Q: The target is a MoaD family protein from Planctomycetales, and the binder is an antibody Fv.

Target sequence: MKTRLLIPAVLRKYSNDELEISFDGDTVGELLRQLKQVNPAVYGCICDETGRMRKHINLFLDNKILRRDDFDRKLEPGVVVSVFQAVSGG

Starting binder, heavy then light chain: VH: EVKLEESGGGLVQAGGSMKLSCVASGFTFSRFSMNWVRQSPEKGLEWVAEIKSKTLSYATHYAESVKGRFSISRDDSRSTVYLQMNNLRAEDTGIYYCTRWQFLNNQITTYWGQGTSVTVSS VL: DIVLTQSPASLAVSPGQRATISCRPSESISENGIDWMNWFQQKPGQPPKLLIYAASILASGVPARFTGSGSGTDFSLNIHPMEEDDIAMYFCQQMEGDKQTFGGGTKLEIK

Predicted starting complex, target first:
Amino acid sequence: MKTRLLIPAVLRKYSNDELEISFDGDTVGELLRQLKQVNPAVYGCICDETGRMRKHINLFLDNKILRRDDFDRKLEPGVVVSVFQAVSGG
Amino acid sequence: EVKLEESGGGLVQAGGSMKLSCVASGFTFSRFSMNWVRQSPEKGLEWVAEIKSKTLSYATHYAESVKGRFSISRDDSRSTVYLQMNNLRAEDTGIYYCTRWQFLNNQITTYWGQGTSVTVSS
Amino acid sequence: DIVLTQSPASLAVSPGQRATISCRPSESISENGIDWMNWFQQKPGQPPKLLIYAASILASGVPARFTGSGSGTDFSLNIHPMEEDDIAMYFCQQMEGDKQTFGGGTKLEIK
């Protein structure tokens, strides 16, 4: 079962109105690498040009916050990865 | 509509045991970590235990105050989470809530049951 | 474990005035620039209700008179203008890592 990446509505314009993208891969880092190839615009919203996660972006694995250091974390089949982007305002 | 319904509380003597249940509906239960949170007038809200989803290998975590005495478990086929409480103490008295939260589309929503009352008499 | 020191324990505020509740974690709760401090309201006989998450984001359906602010080890919940419907217990909560902790609570009353 593929890993699914859920895109918040505020980023819809970068994903051609798709709010879910499916990937094959065993880690968060592999997911992000594939995302960079498949949709560089969405990837650029999440990561900077050095491959580090941008400030005020968090990822969730199902309903648990992924710590930014945890890119080597193994993704079990069927897990949902969600993007949280803090709304600007402070 | 998400619903969580706790049961199994009541009066129990110190040193005794009790098992709480929480039946869930309105969501894909197996995909969510589930929590127990208790409340007393003296201590307020206190997180008790978590059992993670199937996709997070059913990992369990406990508050230090209950570790070794309480055991959280789940039966995904019955959409039910359990809390086995052993060697109960007066300080375990309180209302026990089954809770879960959800992150979706930049929003957090929390879901709580109505709670089940546990009284530990000395 | 992270300890949340919430103050005051009790607060009385006149309708229309400002209520301010403080929460200080024992260490930073930031994850990648987001402070995962949440605020809950609890009315008698009800389970807690989420008001604010990630320090300052208003939960769905919560009136704009509730605001959250702060960073690092100092956070606050503000209610302005205070309304009678706001009489409740208030709790801060952190959710960074595998364990959750709550503040000791603040009882908010009409003055």

H: and L: mark the binder's chains, and residues are numbered sequentially along each. Every structure and every verdict on binding here comes from a structure prediction model; nothing has been measured in an assay. The template is the best design so far, at first the starting binder. Take lysine in place of H:Thr55, in CDR-H2. Is that variant a stronger binder than the template?

A: No, it is predicted to be far weaker, and the template stays as it was. In the template, the side chain of H:Thr55 hydrogen-bonds to the target's Asp62 and rests against the target's Val79. With lysine, the model cannot settle on a placement for the binder, so there are no new contacts to compare. A likely reason is size: lysine is much longer than threonine and may not fit where the smaller side chain sat.

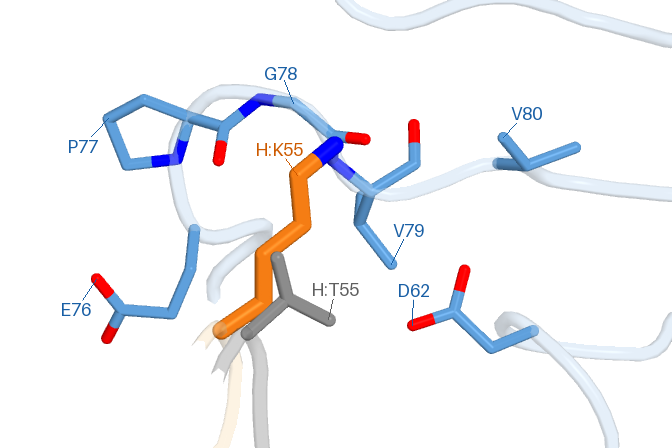
Lysine in place of H:Thr55, laid onto the earlier pose near the target's Asp62, Glu76 and Val79; the old side chain is gray, the new one orange and the target's residues blue. Here and below, any dashes link polar atoms that lie close in one sampled model; only those that persist from model to model count as bonds in the text.

Q: Next, aspartate in place of L:Tyr53, a framework residue beside CDR-L2. Is this substitution expected to keep, gain or lose binding?

A: It is likely to lose binding, and by a large margin in the predictions. The template is unchanged. L:Tyr53 makes only light contact with the target's Phe84, yet the aspartate variant has no reliable predicted pose. Aspartate swaps an aromatic ring for a small charged group, which probably suits a spot beside a phenylalanine poorly. Such a slight contact does not fully explain so large a drop.

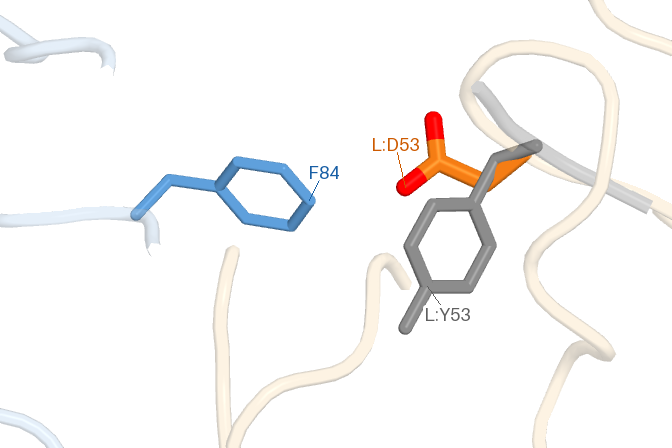
Aspartate in place of L:Tyr53, laid onto the earlier pose beside the target's Phe84.

Q: Consider valine in place of L:Glu96, in CDR-L3. Would it compromise the binder's hold on the target?

A: Unlikely; the hold is predicted to tighten, so valine is carried forward into the template. The contacts offer little explanation. L:Glu96 has no lasting contact with the target, and L:Val96 only grazes the target's Arg67. Elsewhere, the side chain of H:Arg31 even loses a hydrogen bond to the backbone of the target's Gly78. The gain is plain in the prediction, but its cause is not visible at the interface.

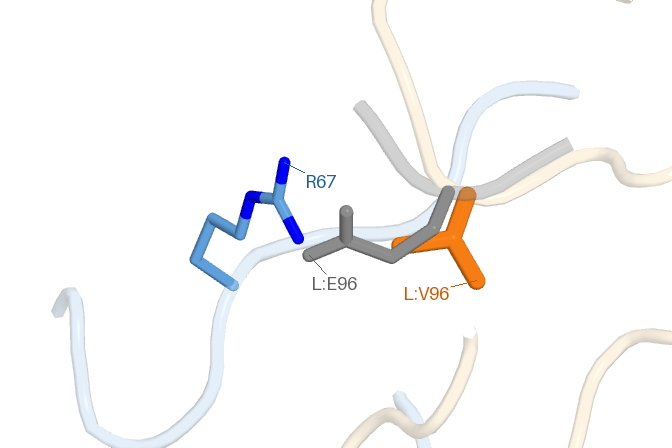
Valine in place of L:Glu96, with the target's Arg67.

Q: Now a candidate with two substitutions: aspartate in place of H:Leu56, in CDR-H2, and tyrosine in place of L:Asn32, in CDR-L1. How does the pair look for binding?

A: Poor: predicted binding deteriorates severely, and the template stands. H:Leu56 lies against the target's Leu61 and Lys64. L:Asn32 uses its side chain to hydrogen-bond to the backbone of the target's Arg54 and Ile57, pairs backbone to backbone with the target's His56, and touches the target's Arg68. The model finds no dependable pose for the double variant. Aspartate removes a greasy side chain and tyrosine is far bulkier than asparagine, so either could be at fault; this candidate cannot separate them.

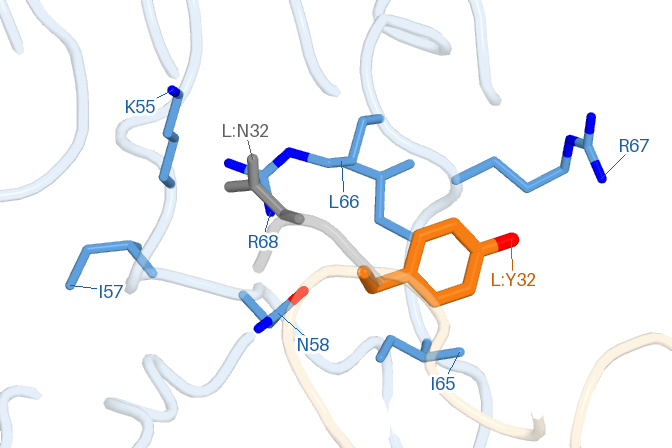
Tyrosine in place of L:Asn32, near the target's Ile57, Asn58 and Arg68.

Q: Valine in place of H:Phe103, in CDR-H3: is it a stronger binder than the template?

A: No, about equivalent by prediction, so the template keeps phenylalanine. H:Phe103 rests on the target's Phe60, Ser82, Val83 and Phe84. The smaller valine still reaches Phe60 and Phe84 but gives up the other two. Elsewhere the changes are mixed: L:Asp98 gains a salt bridge with the target's Lys64, while H:Glu50 loses its own to that same lysine. Valine is still hydrophobic, which probably helps it stand in for the ring.

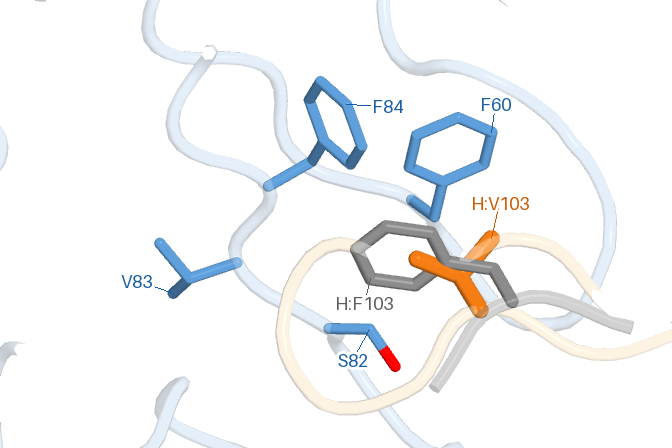
Valine in place of H:Phe103, facing the target's Phe60, Ser82, Val83 and Phe84.

Q: Back to CDR-H2, with alanine in place of H:Leu56 and nothing else altered. Is binding likely to be kept, gained or lost?

A: Likely lost, with a large predicted drop; the template retains leucine. H:Leu56 covers the target's Leu61 and Lys64, and with alanine the model no longer commits to a binding pose. Alanine is nonpolar too, so the probable problem is lost bulk rather than wrong polarity. This single substitution shows that trimming position 56 is enough to upset the prediction. It leaves open how much L:Tyr32 contributed to the earlier double variant's failure.

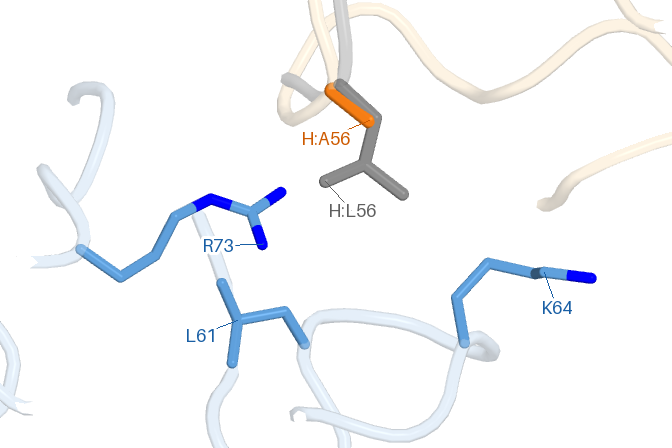
Alanine in place of H:Leu56, laid onto the earlier pose near the target's Leu61, Lys64 and Arg73.

Q: What about aspartate in place of H:Lys52, also in CDR-H2? Would it weaken the hold on the target?

A: Unlikely; the predicted hold improves, and aspartate joins the template. H:Lys52 has only a glancing contact with the target's Lys64, and two positive charges are poor neighbors. H:Asp52 forms a salt bridge with that lysine instead. The contact between H:Thr55 and the target's Glu76 disappears, but the model still favors the variant. Swapping a like charge for an opposite one is the natural explanation.

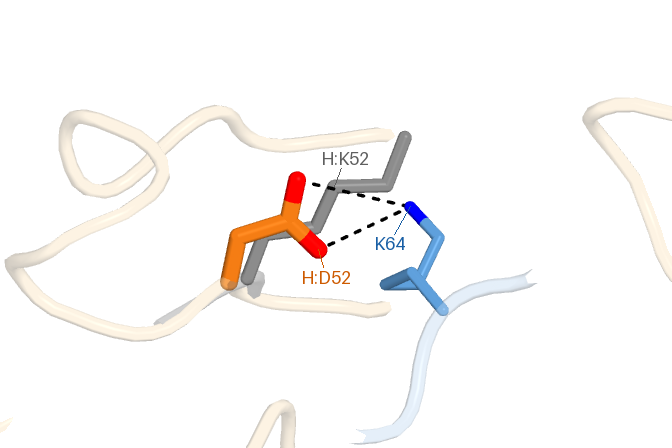
Aspartate in place of H:Lys52, beside the target's Lys64.

Q: Another pair: phenylalanine in place of H:Leu56 and arginine in place of L:Gln100, in CDR-L3. How does it look?

A: Promising: binding is predicted to improve, and both substitutions enter the template. H:Leu56 touches the target's Leu61 and Lys64; H:Phe56 touches those and also Leu66 and Arg73. L:Gln100 has no lasting contact, whereas L:Arg100 places a positive charge near the target's Lys64, not an obvious benefit. H:Arg31 and H:Phe32 also come to rest against the target's Asp62, while H:Ser33 loses its hydrogen bond to the target's Asn63. The broader phenylalanine surface is the likelier source of the gain, but the two were never tested apart.

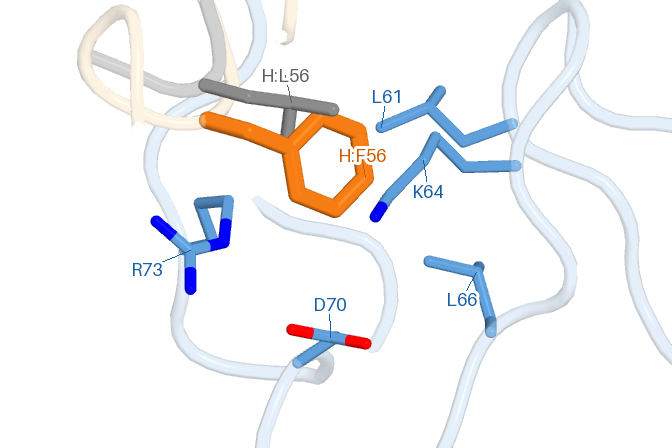
Phenylalanine in place of H:Leu56, with the old binder laid onto the new pose, near the target's Leu61, Lys64, Leu66 and Arg73.

Q: Valine in place of L:Ile34, in CDR-L1: a stronger binder than the template?

A: No, roughly equivalent in the predictions, and isoleucine stays. L:Ile34 lies against the target's His56, Asn58, Phe84 and Ala86. Valine keeps all of these except Ala86. The two side chains are both hydrophobic and differ little in size, which probably explains why so little changes.

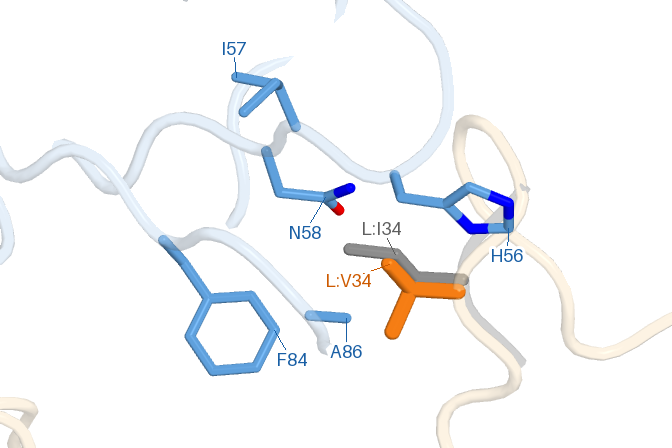
Valine in place of L:Ile34, near the target's His56, Asn58, Phe84 and Ala86.

Q: Take leucine in place of H:Trp101, in CDR-H3, together with leucine in place of L:Met37, in CDR-L1. Should binding be kept, gained or lost?

A: Probably kept; the prediction is about level, and the template is unchanged. H:Trp101 covers the target's Phe60, Asn63 and Lys64, and both its backbone and its side chain hydrogen-bond to Asn63, the latter to that residue's backbone. H:Leu101 keeps the backbone's bond and touches only Asn63. L:Met37 has no lasting target contact before or after substitution. H:Ser33 and H:Asn106 gain contacts with the target's Lys64 and Phe84, which may offset part of what tryptophan gave.

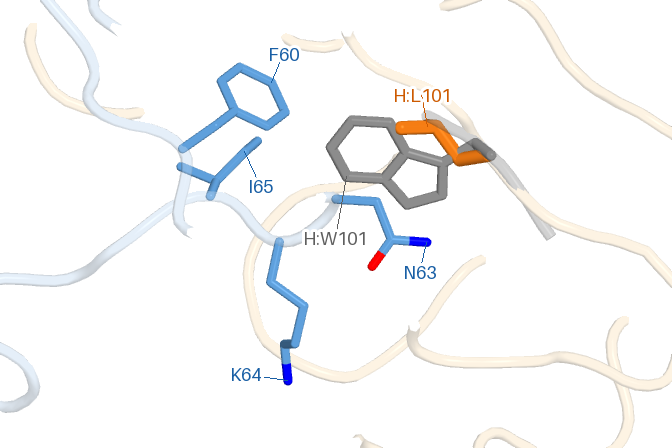
Leucine in place of H:Trp101, near the target's Phe60, Asn63 and Lys64.

Q: Now tyrosine in place of H:Phe32, in CDR-H1, with aspartate in place of L:Asn32, in CDR-L1. Would this pair compromise the hold?

A: Yes, the hold is predicted to weaken, so neither substitution is kept. H:Phe32 touches the target's Asp62 and Asn63; H:Tyr32 keeps only Asn63. L:Asp32 retains the backbone pairing with the target's His56 but loses the side-chain hydrogen bonds to the backbone of Arg54 and Ile57. Farther off, H:Lys54 loses a salt bridge with the target's Glu76. The missing bonds at L:32 are a plausible part of the cause, though the pair cannot show which substitution matters more.

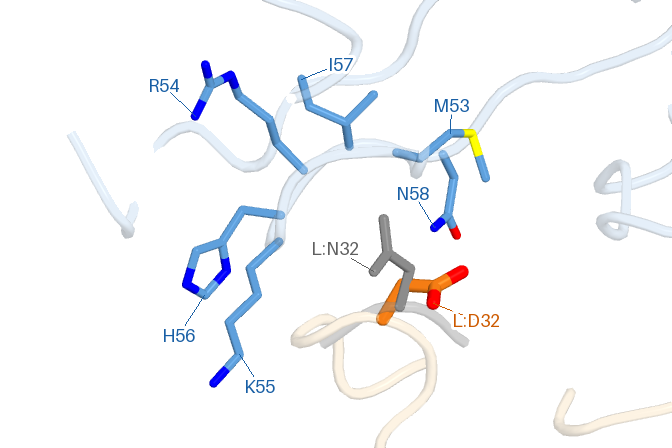
Aspartate in place of L:Asn32, near the target's Arg54, His56 and Ile57.

Q: Leucine in place of H:Trp101 again, this time alone. How does it look for binding?

A: Unremarkable, with predicted binding about unchanged; the template keeps tryptophan. As in the earlier pair, leucine gives up contact with the target's Phe60 and Lys64 and the side chain's hydrogen bond, while the backbone bond to the target's Asn63 survives. That bond does not depend on which side chain is present, a likely reason the position is forgiving. Tested by itself, the large ring system does not appear essential.

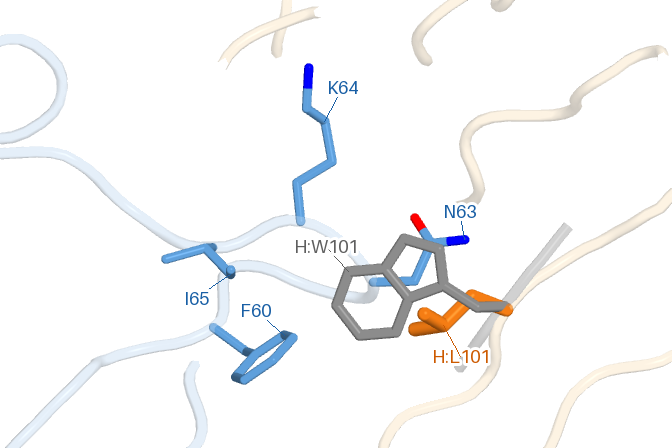
Leucine alone in place of H:Trp101, with the target's Phe60, Asn63 and Lys64.

Q: Is glycine in place of L:Ser56, in CDR-L2, a stronger binder than the template?

A: No, about the same by prediction, and the template stands. Neither serine nor glycine has a lasting contact with the target here. Removing a small side chain that does no visible work would be expected to change little.

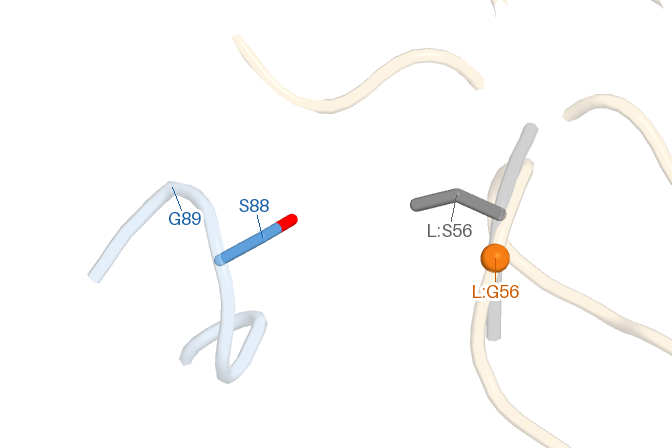
Glycine in place of L:Ser56, with the target's Ser88 and Gly89 nearby.

Q: And proline in place of L:Lys99, in CDR-L3: keep, gain or lose?

A: Likely to keep binding at about the same predicted level; lysine remains in the template. Neither side chain reaches the target steadily. Nearby, L:Glu31 gains a salt bridge with the target's Arg67, and the backbone of L:Val96 gains a hydrogen bond to the same arginine. Those additions bring no clear predicted benefit, and the contacts do not say why.

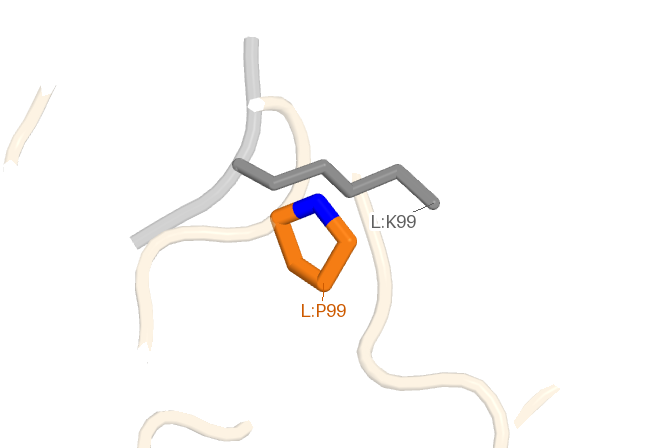
Proline in place of L:Lys99, with no target residue close enough to be drawn.

Q: Combine two substitutions seen separately: valine in place of H:Phe103 and valine in place of L:Ile34. Would the hold suffer?

A: Probably not; it is predicted to stay about the same, and the template is unchanged. H:Val103 keeps the target's Phe60 but loses Ser82 and Phe84. L:Val34 keeps His56 and Ala86 but loses Asn58 and Phe84. The side chain of H:Asn105 gains a hydrogen bond to the backbone of the target's Ala9, while H:Phe56 loses touch with Leu66. Both positions stay hydrophobic, which may be why the model tolerates trimming them together.

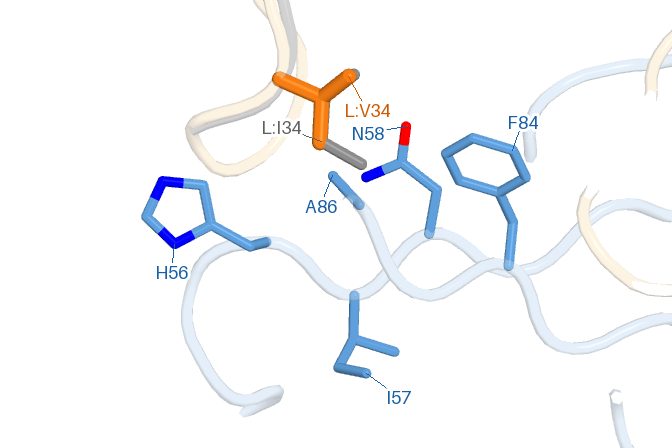
Valine in place of L:Ile34, from the variant that also carries H:Val103, near the target's His56, Asn58, Phe84 and Ala86.

Q: How does leucine in place of L:Ala54, in CDR-L2, look?

A: Poor; predicted binding weakens, and alanine stays. Both side chains lie against the target's Phe84, so the local contact survives. The losses are elsewhere: H:Lys54 drops its salt bridge with the target's Glu76, the side chain of H:Trp101 its hydrogen bond to the backbone of Asn63, and the backbone of L:Glu31 its bond to Asn58. Perhaps the bulkier leucine nudges the binder out of its preferred fit.

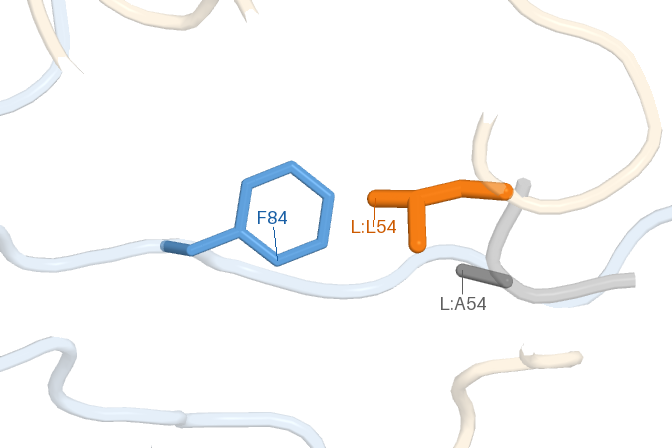
Leucine in place of L:Ala54, against the target's Phe84.

Q: Asparagine in place of H:Arg31, in CDR-H1, with proline in place of L:Ile34: a stronger binder than the template?

A: No, weaker by prediction, and neither substitution is adopted. H:Arg31 touches the target's Asp62 and Val80 and forms a salt bridge with Asp62. H:Asn31 makes only faint contact with Asp62, Asn63 and Val79. L:Pro34 touches the same target residues as isoleucine. Neutral asparagine cannot replace arginine's salt bridge, a likely contributor, but proline's part remains untested. H:Lys54 also loses its salt bridge with the target's Glu76.

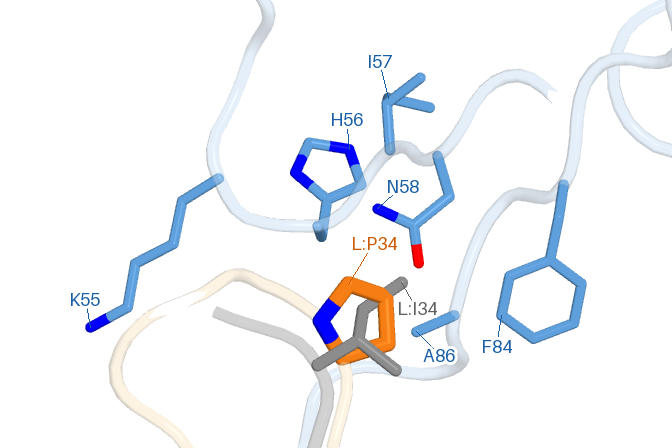
Proline in place of L:Ile34, near the target's His56, Asn58, Phe84 and Ala86.

Q: Which design stands at the end, and how does it differ from the start?

A: The best is the template formed by phenylalanine at H:56 and arginine at L:100, added to aspartate at H:52 and valine at L:96. It is predicted to bind far better than the starting binder.

Final binder, heavy then light chain: VH: EVKLEESGGGLVQAGGSMKLSCVASGFTFSRFSMNWVRQSPEKGLEWVAEIDSKTFSYATHYAESVKGRFSISRDDSRSTVYLQMNNLRAEDTGIYYCTRWQFLNNQITTYWGQGTSVTVSS VL: DIVLTQSPASLAVSPGQRATISCRPSESISENGIDWMNWFQQKPGQPPKLLIYAASILASGVPARFTGSGSGTDFSLNIHPMEEDDIAMYFCQQMVGDKRTFGGGTKLEIK

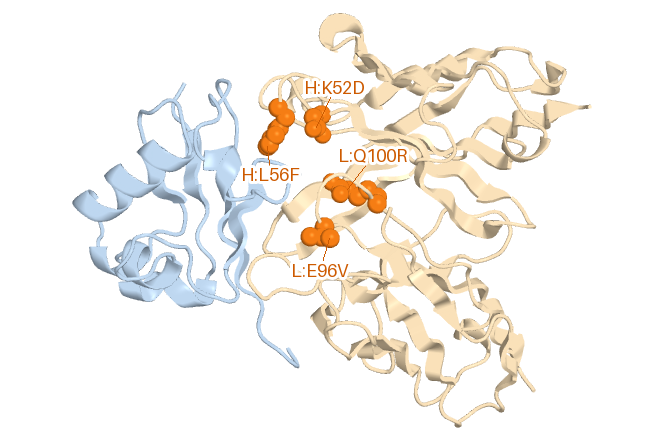
The whole final complex, with the target pale blue, the binder pale orange and the side chains that differ from the start shown as orange spheres.

Q: What, then, does this target want from a binder?

A: The predictions favor a broad hydrophobic side chain at H:56, over the target's Leu61 and Lys64. Leucine serves and alanine fails; phenylalanine came with the better design, though alongside L:Arg100. Nearby, they favor charges opposite to the target's: an acid at H:52 for Lys64 and, less certainly, arginine at H:31 for Asp62. H:Lys54 pairs with Glu76, a link missing from several weakened candidates but never tested directly. At H:55, keep the compact threonine rather than lysine.

On the light chain, keep asparagine at L:32, whose side chain holds the target's backbone; both replacements fared badly, though always with a partner substitution. Near Phe84, keep tyrosine at L:53 and small alanine at L:54, avoiding a charge at the first and added bulk at the second. Valine at L:96 is favored for reasons the contacts do not show.

Some positions look forgiving: H:101 accepts leucine, and H:103 and L:34 accept valine. L:56 and L:99, which lack lasting target contact, tolerated the changes tried. Effort is better spent on matching charge and filling the surface around Lys64 than on these.